# Reading a minibinder interface, swap by swap

The target is the WD-40 repeat family protein / small nuclear ribonucleoprotein Prp4p-related, from Mesangiospermae.

Target sequence: MKTKYCGVLGVSFSPNKYHLVTGGEDNTCRVWDLRKKKSLYTIPAHSKLISQVKFEPQEGYFLVTASSDMTSKVWSGRDFKPVKTLSGHEAKVNSLDISEDAQYIVTVSHDWTIKLWRGSSNGGEDRMDMD

Starting binder sequence: MLYLEIYDKDGDLLKRAELDPEKLPASVTLRDGNKIKAFAVVYKDNTITAFSADPSDEFRVKLVDEN

Predicted complex (target, then binder):
């Protein structure tokens, strides 16, 4: 009954309601199809556990994972391929969030810092699967 | 110009850091005499709230865009 929940530390629903992503102690980010109730992908996202996952809140164009490997990573919300790695924290990353306009990603870490990162598009482009 | 403003649990401003939006990523140390380990963060209504395991260290962080 609860064995699957023991390994999951983060969960996020896509705003388009088609996908659920989970991340946790097996270092992977799993993508689930909500309509088929089946796992679609397993992303070997990090080298250590994943403390949180979040979709971009308006359209789900990207998702972000935060990990004890001291990085966070951005993945395309369309095909779940890697977009970029948010490196710079000096200890495990405990939590993240994404601003409502998706311009900013915020992370907090055991290194006693908050870091602010650029999210989608601000002068940037685009490449649709990236920004 | 972007500013990151950190407030204590009583609403008093502890720190205001100027961030250059052209030089992201940017980092702000969570410290007012003691380093604070945040275990969670929420970004809502242009306000970042960071939570510590020590309830006496609760604080709020606000991102402000002026001009």
């Amino acid at each position: 009954m609860k064995t699957k929940y023991c390994g999951v530390l983060g969960v996020s629903f896509s705003p388009n309601k088609y996908h659920l992503v989970t991340g946790g102690e097996d270092n992977t980010c799993r993508v689930w199809d909500l309509r088929k109730k089946k796992s679609l992908y397993t992303i070997p996202a990090h080298s250590k556990l994943i403390s949180q996952v979040k979709f971009e809140p308006q359209e789900g164009y990207f998702l972000v994972t935060a990990s004890s490997d001291m990085t966070s990573k951005v993945w395309s919300g369309r095909d779940f391929k890697p977009v970029k790695t948010l490196s710079g924290h000096e200890a495990k990353v405990n939590s993240l969030d994404i601003s409502e306009d998706a311009q900013y990603i915020v992370t907090v870490s055991h290194d006693w810092t908050i870091k602010l990162w650029r999210g989608s598009s601000n002068g940037g482009e685009d490449r649709m699967d990236m920004d | 110009m972007l500013y990151l403003e950190i407030y204590d649990k009583d609403g008093d401003l502890l720190k205001r850091a100027e961030l250059d939006p052209e030089k992201l990523p940017a980092s702000v140390t969570l410290r007012d005499g003691n380093k604070i380990k945040a275990f969670a963060v929420v970004y809502k209504d242009n306000t970042i709230t960071a939570f510590s395991a020590d309830p006496s260290d609760e604080f709020r962080v606000k991102l402000v865009d002026e001009n």

All structures and binding effects described here are computed predictions, not measurements.

## Around the target's N94 and W112

Binder F39 only grazes target N94 and S95. What does F to D at position 39 do?

Prediction: The swap is predicted to improve binding, and this mutant becomes the running best. D39 forms a hydrogen bond to target H110, suggesting that a small polar group suits this spot better than a poorly packed ring.

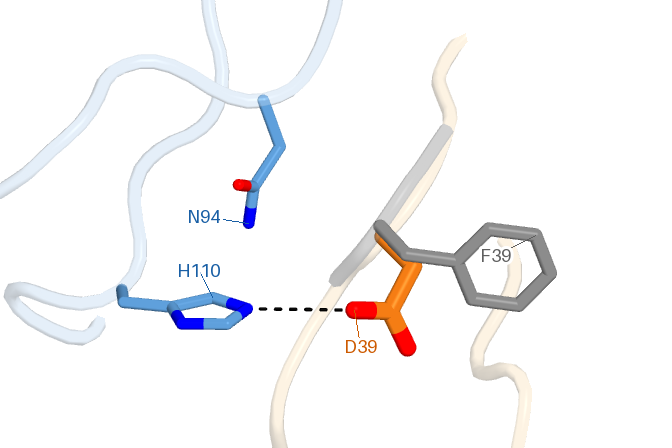
F to D at position 39, with the old side chain gray, the new one orange, and target N94 and H110 blue. In every panel, a dashed line is a polar contact in that particular model; a bond that most other predictions lack is treated as absent in the text.

Binder L30 pairs its backbone with target W112 and packs along W112 to I114. Binder R31 also touches W112, while A38 contacts target N94 and V108. What follows from L to F at position 30, R to E at 31 and A to M at 38?

Prediction: Predicted binding is weaker, so the running best stands. The model cannot place the mutant reliably. Crowding is plausible, but no single swap can be blamed.

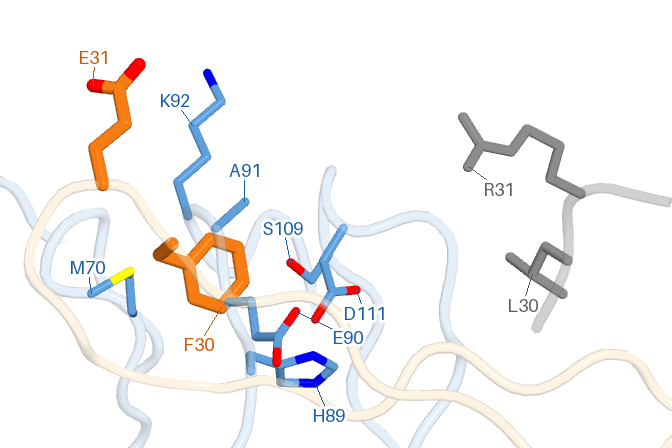
L to F at position 30 and R to E at 31, overlaid on the earlier pose, with target H89, E90 and K92.

## Around the target's Y104, V106 and V108

Binder L2 and L24 share target Y104, L24 also meets target L116 and R118, and binder A40 skims target S95 and V108. How does a mutant with L to F at positions 2 and 24 and A to L at 40 fare?

Prediction: It is predicted to bind far worse and is dropped. No dependable complex emerges, so contacts cannot explain the loss.

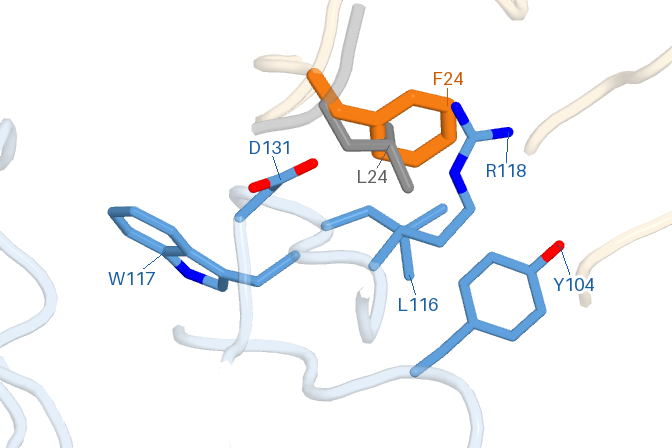
L to F at position 24, with target Y104, L116 and R118.

Binder I48 rests on target V106, and A40 lightly touches target S95 and V108. What about A to F at position 40 with I to F at 48?

Prediction: Predicted binding is stronger, and both swaps are kept. F48 reaches target D97, I98, S99 and Y104 as well as V106, while F40 remains marginal. Binder Y43 trades target V106 for E100. The ring at 48 probably fills more of this surface, though neither swap is tested alone.

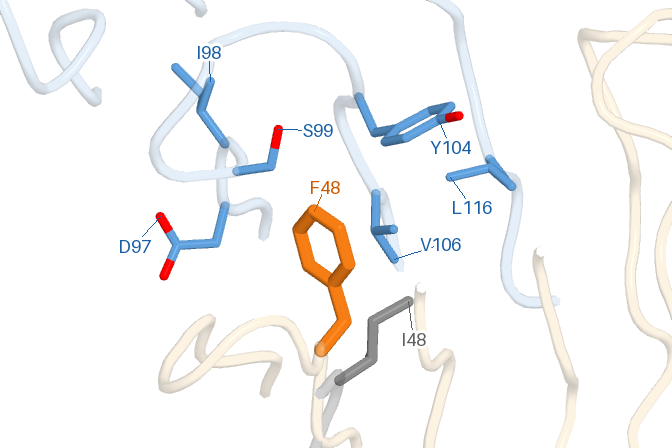
I to F at position 48, with target D97, I98, S99, Y104 and V106.

Binder L19 brushes target L116, and A38 sits against target V108. What comes of L to F at position 19 and A to H at 38?

Prediction: By the model, this mutant is much less likely to bind, and it is set aside. Its placement is uncertain; one or both loops may lack room for a ring.

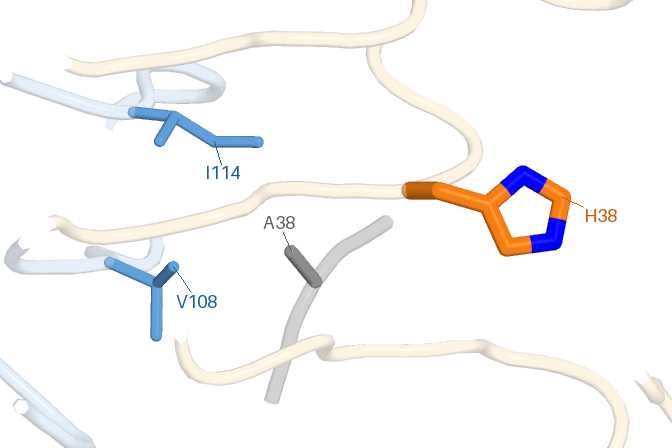
A to H at position 38, overlaid on the earlier pose, with target V108 and I114.

Binder P25 lies against target W117, and F48 covers target D97 to S99, Y104 and V106. What happens with P to K at position 25 and F to K at 48?

Prediction: The pair is predicted to be strongly deleterious and is discarded. No reliable binding arrangement appears. Flexible, charged lysines presumably replace the two rings' packing poorly.

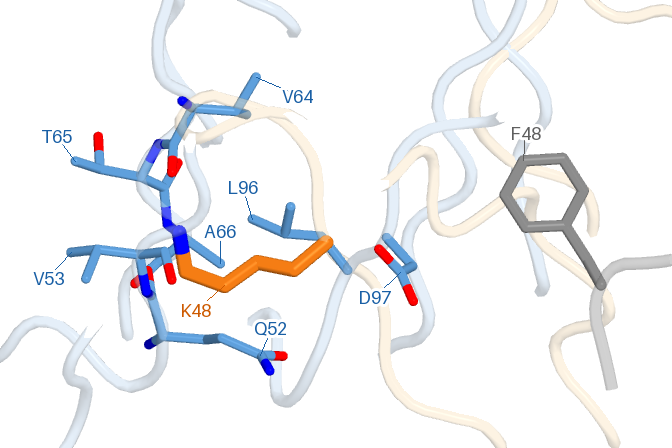
F to K at position 48, overlaid on the earlier pose, with target V53, V64, L96 and D97.

Binder L24, in a loop, contacts target Y104, L116 and R118. What is the effect of L to M at position 24?

Prediction: The swap is predicted to impair binding, so leucine stays. M24 keeps L116 and R118, but both it and binder L2 lose Y104, and binder P21 loses its hydrogen bond to R118. Reduced cover of the target's tyrosine may be the cost.

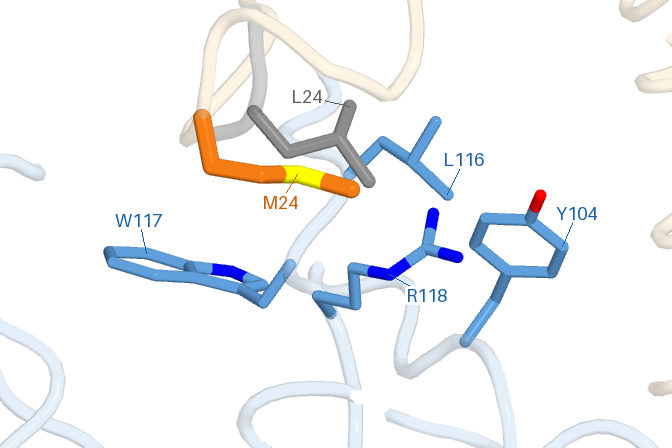
L to M at position 24, with target Y104, L116 and R118.

Binder L2 and L24 both lean on target Y104. How about L to I at position 2 with L to Y at 24?

Prediction: This mutant is predicted to bind worse and is not kept. Y24 retains target L116 and R118 but misses Y104, and I2 has no lasting contact. Lost packing on Y104 is again a likely contributor.

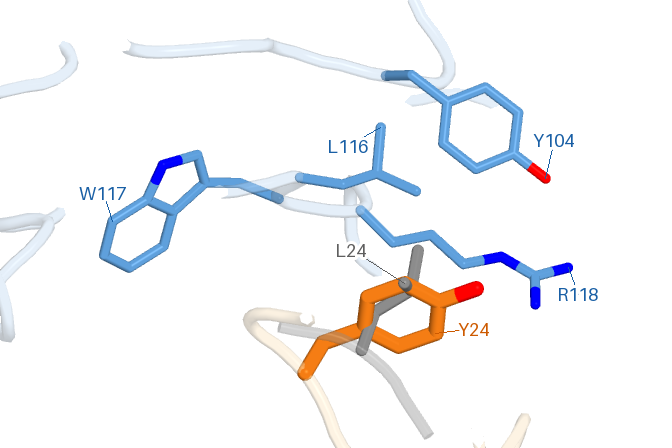
L to Y at position 24, with target Y104, L116 and R118.

On the binder's C-terminal strand, L63 hardly reaches target V106, and D65 grazes target Y104. What do L to F at position 63 and D to F at 65 bring?

Prediction: Together they are predicted to be beneficial, and both join the running best. F63 contacts target V106, I114 and L116. F65 covers target Y104 as binder L2 moves to L116. The rings appear to bury hydrophobic surface that the shorter side chains could scarcely reach.

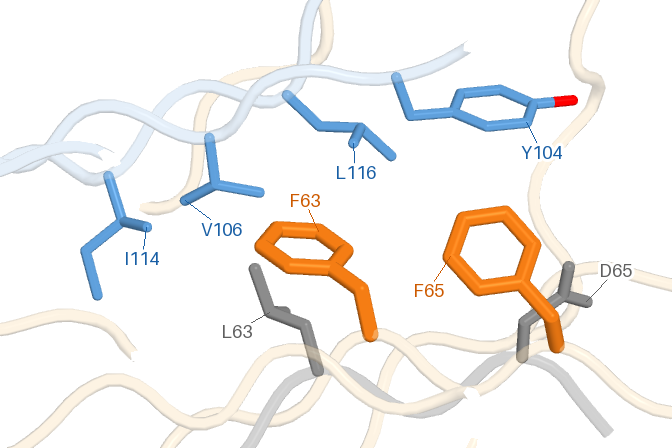
L to F at position 63 and D to F at 65, with target Y104, V106, I114 and L116.

## The target strand from W112 to R118

Binder L24 touches target Y104, L116 and R118, S27 hydrogen-bonds to target K115, and I36 skims target W112. What results from L to M at position 24, S to D at 27 and I to E at 36?

Prediction: The mutant is predicted to bind better, and all three swaps carry forward. D27 forms a salt bridge with target K115, binder E22 gains one with target R118, and E36 stays peripheral. Charge pairing plausibly helps. M24 again misses Y104, which may matter less now that binder F65 covers it.

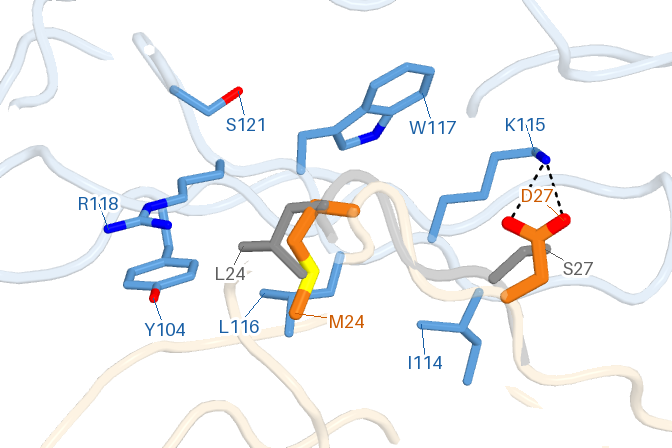
L to M at position 24 and S to D at 27, with target K115, L116 and R118.

Binder R31 now has no stable contact, E36 brushes target W112, and Y43 lies along target D97 to E100. How do R to W at position 31, E to A at 36 and Y to F at 43 play out?

Prediction: Predicted binding is weaker, and none is retained. F43 preserves the tyrosine's contacts, while W31 and A36 add little. Binder L30 loses its backbone hydrogen bond to target W112 and its packing, so the loop swaps may disturb the strand pairing.

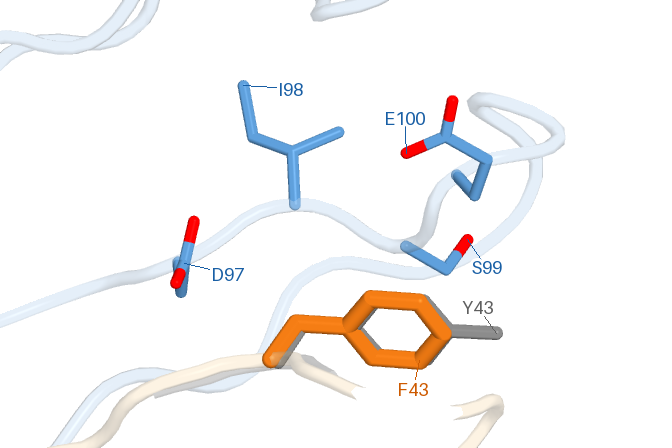
Y to F at position 43, with target D97 to E100.

Binder T29 lightly touches target W112 and T113, and A38 now meets target I114. What about T to F at position 29 with A to M at 38?

Prediction: These swaps are predicted to impair binding severely and are dropped. The binder has no well-defined placement, as with every mutant that enlarges position 38. Space there may be tight, although that swap never comes alone.

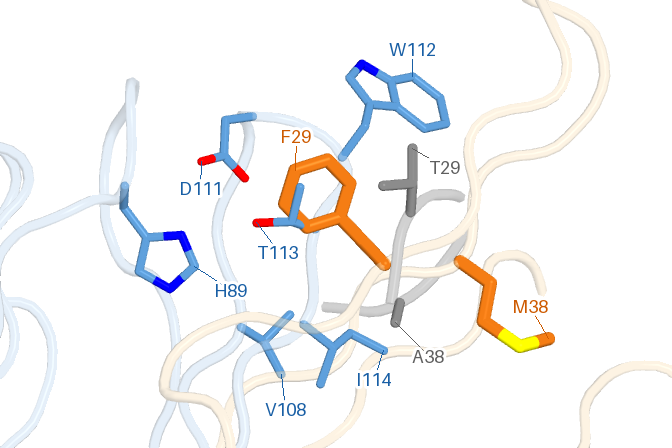
T to F at position 29 and A to M at 38, overlaid on the earlier pose, with target V108, W112 and I114.

## The target's D97 to E100 and other contact points

Binder E22 pairs with target R118, V42 grazes target D97, and Y43 spans target D97 to E100. What follows from E to V at position 22, V to T at 42 and Y to L at 43?

Prediction: Predicted binding is far weaker, leaving the running best unchanged. V22 loses the salt bridge, and T42 stays marginal. L43 keeps the backbone hydrogen bond to target D97 but stops packing against D97 and I98. Either loss could matter.

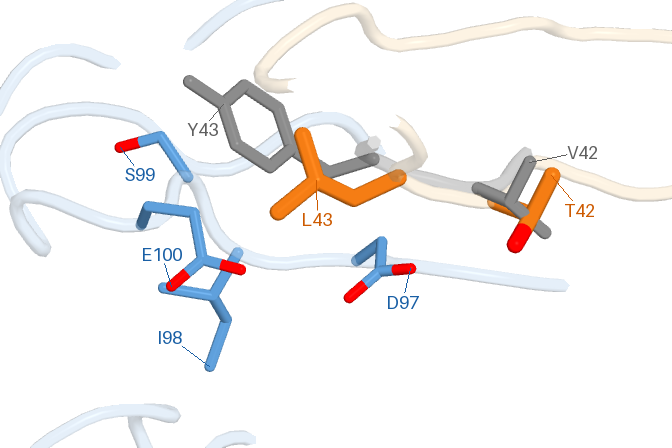
Y to L at position 43 and V to T at 42, with target D97 to E100.

Binder N34 has no persistent contact, while F63 meets target V106, I114 and L116. What do N to D at position 34 and F to L at 63 do?

Prediction: The mutant is predicted to bind much worse and is discarded. No trustworthy complex is found. Leucine made little contact here earlier, so losing the ring is a reasonable suspect, though D34 may contribute.

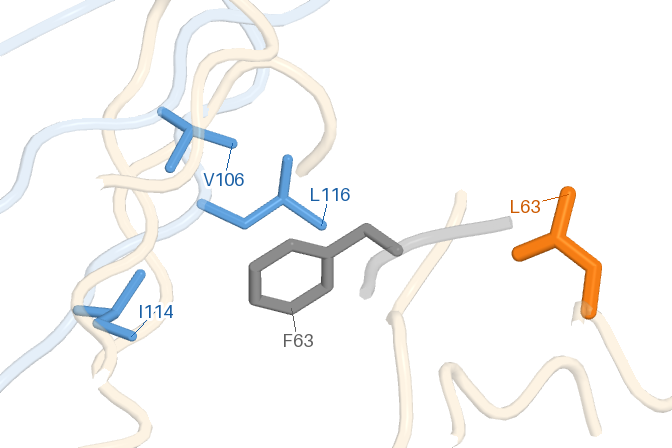
F to L at position 63, overlaid on the earlier pose, with target V106, I114 and L116.

Binder L30 contacts target W112 and I114, and Y43 covers target D97 to E100. How does L to I at position 30 with Y to Q at 43 fare?

Prediction: The combination is predicted to be highly deleterious and is left behind. Its binding geometry is unresolved. Altered branching at 30, loss of the ring at 43, or both may spoil the fit.

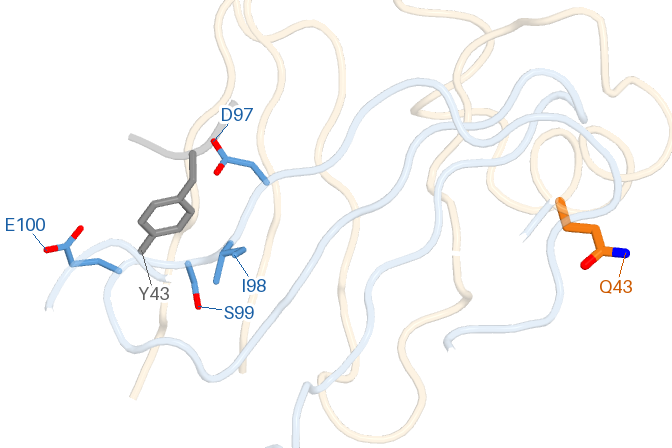
Y to Q at position 43, overlaid on the earlier pose, with target D97 to E100.

Binder D39 now makes a backbone hydrogen bond to target N94, and Y43 makes one to target D97 while packing from D97 to E100. What happens with D to A at position 39 and Y to Q at 43?

Prediction: Binding is far less likely, by the model, and neither swap stays. Both backbone bonds survive, but Q43 packs against D97 alone. This suggests that the ring's broad contact matters, though removing the charge at 39 may also count.

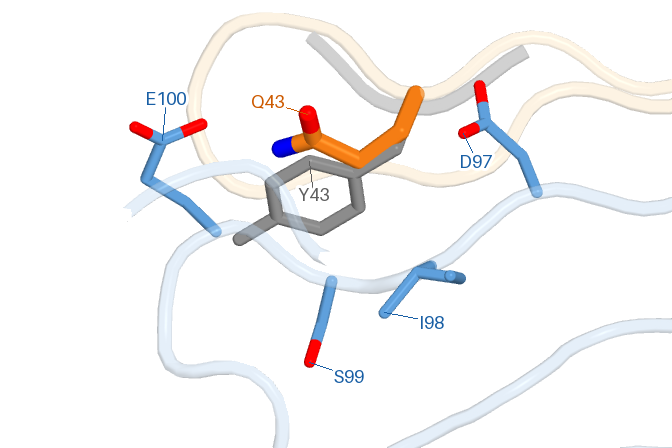
Y to Q at position 43, with target D97 to E100.

Binder E22 forms a salt bridge with target R118, and Y43 touches a stretch including the target's acidic D97 and E100. What comes of E to D at position 22 and Y to R at 43?

Prediction: Predicted binding is much weaker, so the running best holds. The model settles on no clear arrangement. Aspartate may be too short for the bridge, or arginine's charge may not compensate for the ring.

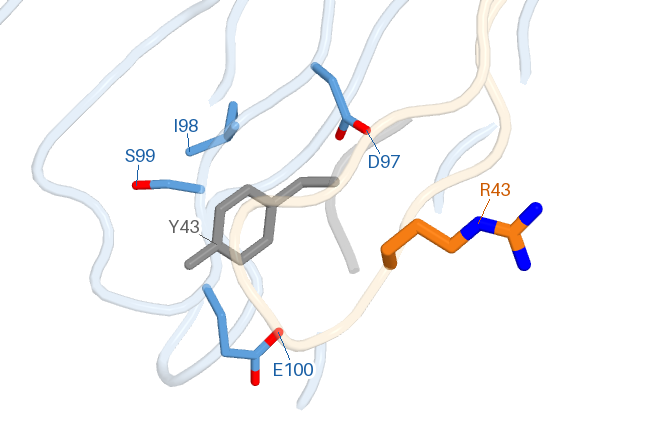
Y to R at position 43, with target D97 to E100.

## The target's S95 and W112

Binder F40 now rests against target S95. What does F to Y at position 40 do?

Prediction: The swap is predicted to be roughly neutral, and phenylalanine stays. Y40 makes the same contact, so its hydroxyl seems to add little.

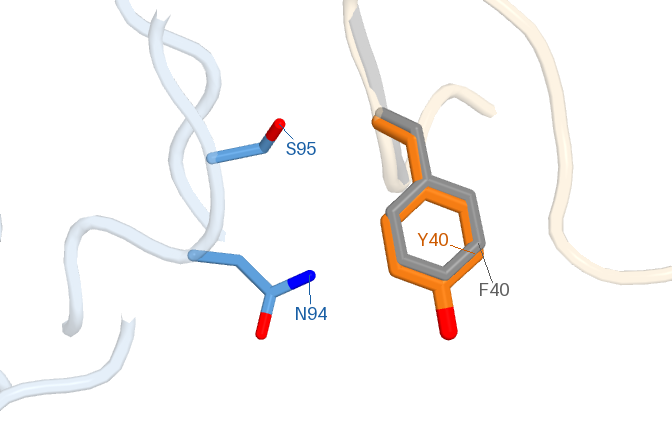
F to Y at position 40, with target N94 and S95.

Binder L30 pairs its backbone with target W112 and nestles against W112 and I114. What is the effect of L to F at position 30 alone?

Prediction: It is predicted to impair binding greatly and is not adopted. As with the earlier F30 mutant, no reliable placement emerges. The ring is probably too bulky where the two strands pair.

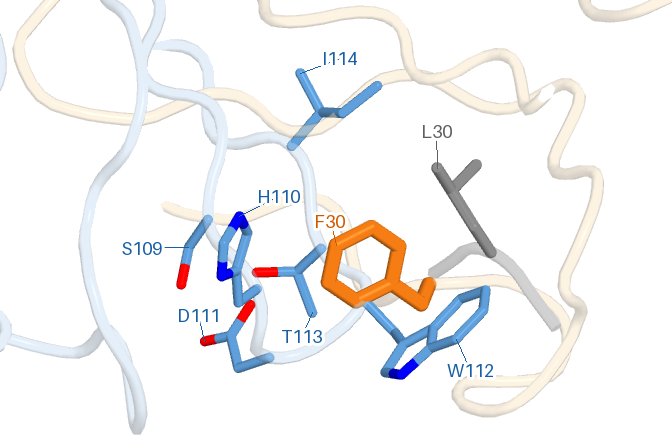
L to F at position 30, overlaid on the earlier pose, with target W112, T113 and I114.

## The whole interface

The overall best design carries M24, D27, E36, D39, F40, F48, F63 and F65. It is predicted to bind far better than the starting binder, with a confidently modelled interface.

Final binder sequence: MLYLEIYDKDGDLLKRAELDPEKMPADVTLRDGNKEKADFVVYKDNTFTAFSADPSDEFRVKFVFEN

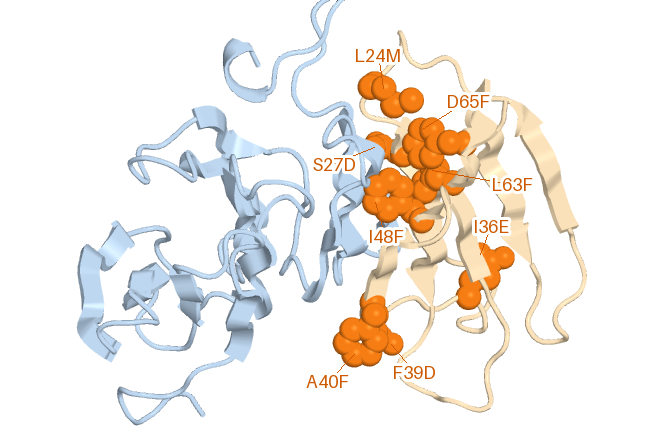
The final complex, with the target pale blue, the binder pale orange and side chains that differ from the start as orange spheres.

The predictions favor a binder that makes backbone hydrogen bonds along two target strands. Binder A26, V28 and L30 pair with target L116, I114 and W112, while binder D39, V41 and Y43 bond to target N94, S95 and D97.

Between those strands, they favor phenylalanines at binder positions 48, 63 and 65 over target Y104, V106, I114 and L116. They also favor an aromatic ring at 43 along target D97 to E100, and acidic side chains, E22 and D27, facing target R118 and K115. Most of these preferences are inferred from combined swaps.

The predictions disfavor phenylalanine at binder position 30 and, less certainly, larger residues at 38, removal of the rings at 43, 48 or 63, and swaps that reduce packing on target Y104 without replacing it.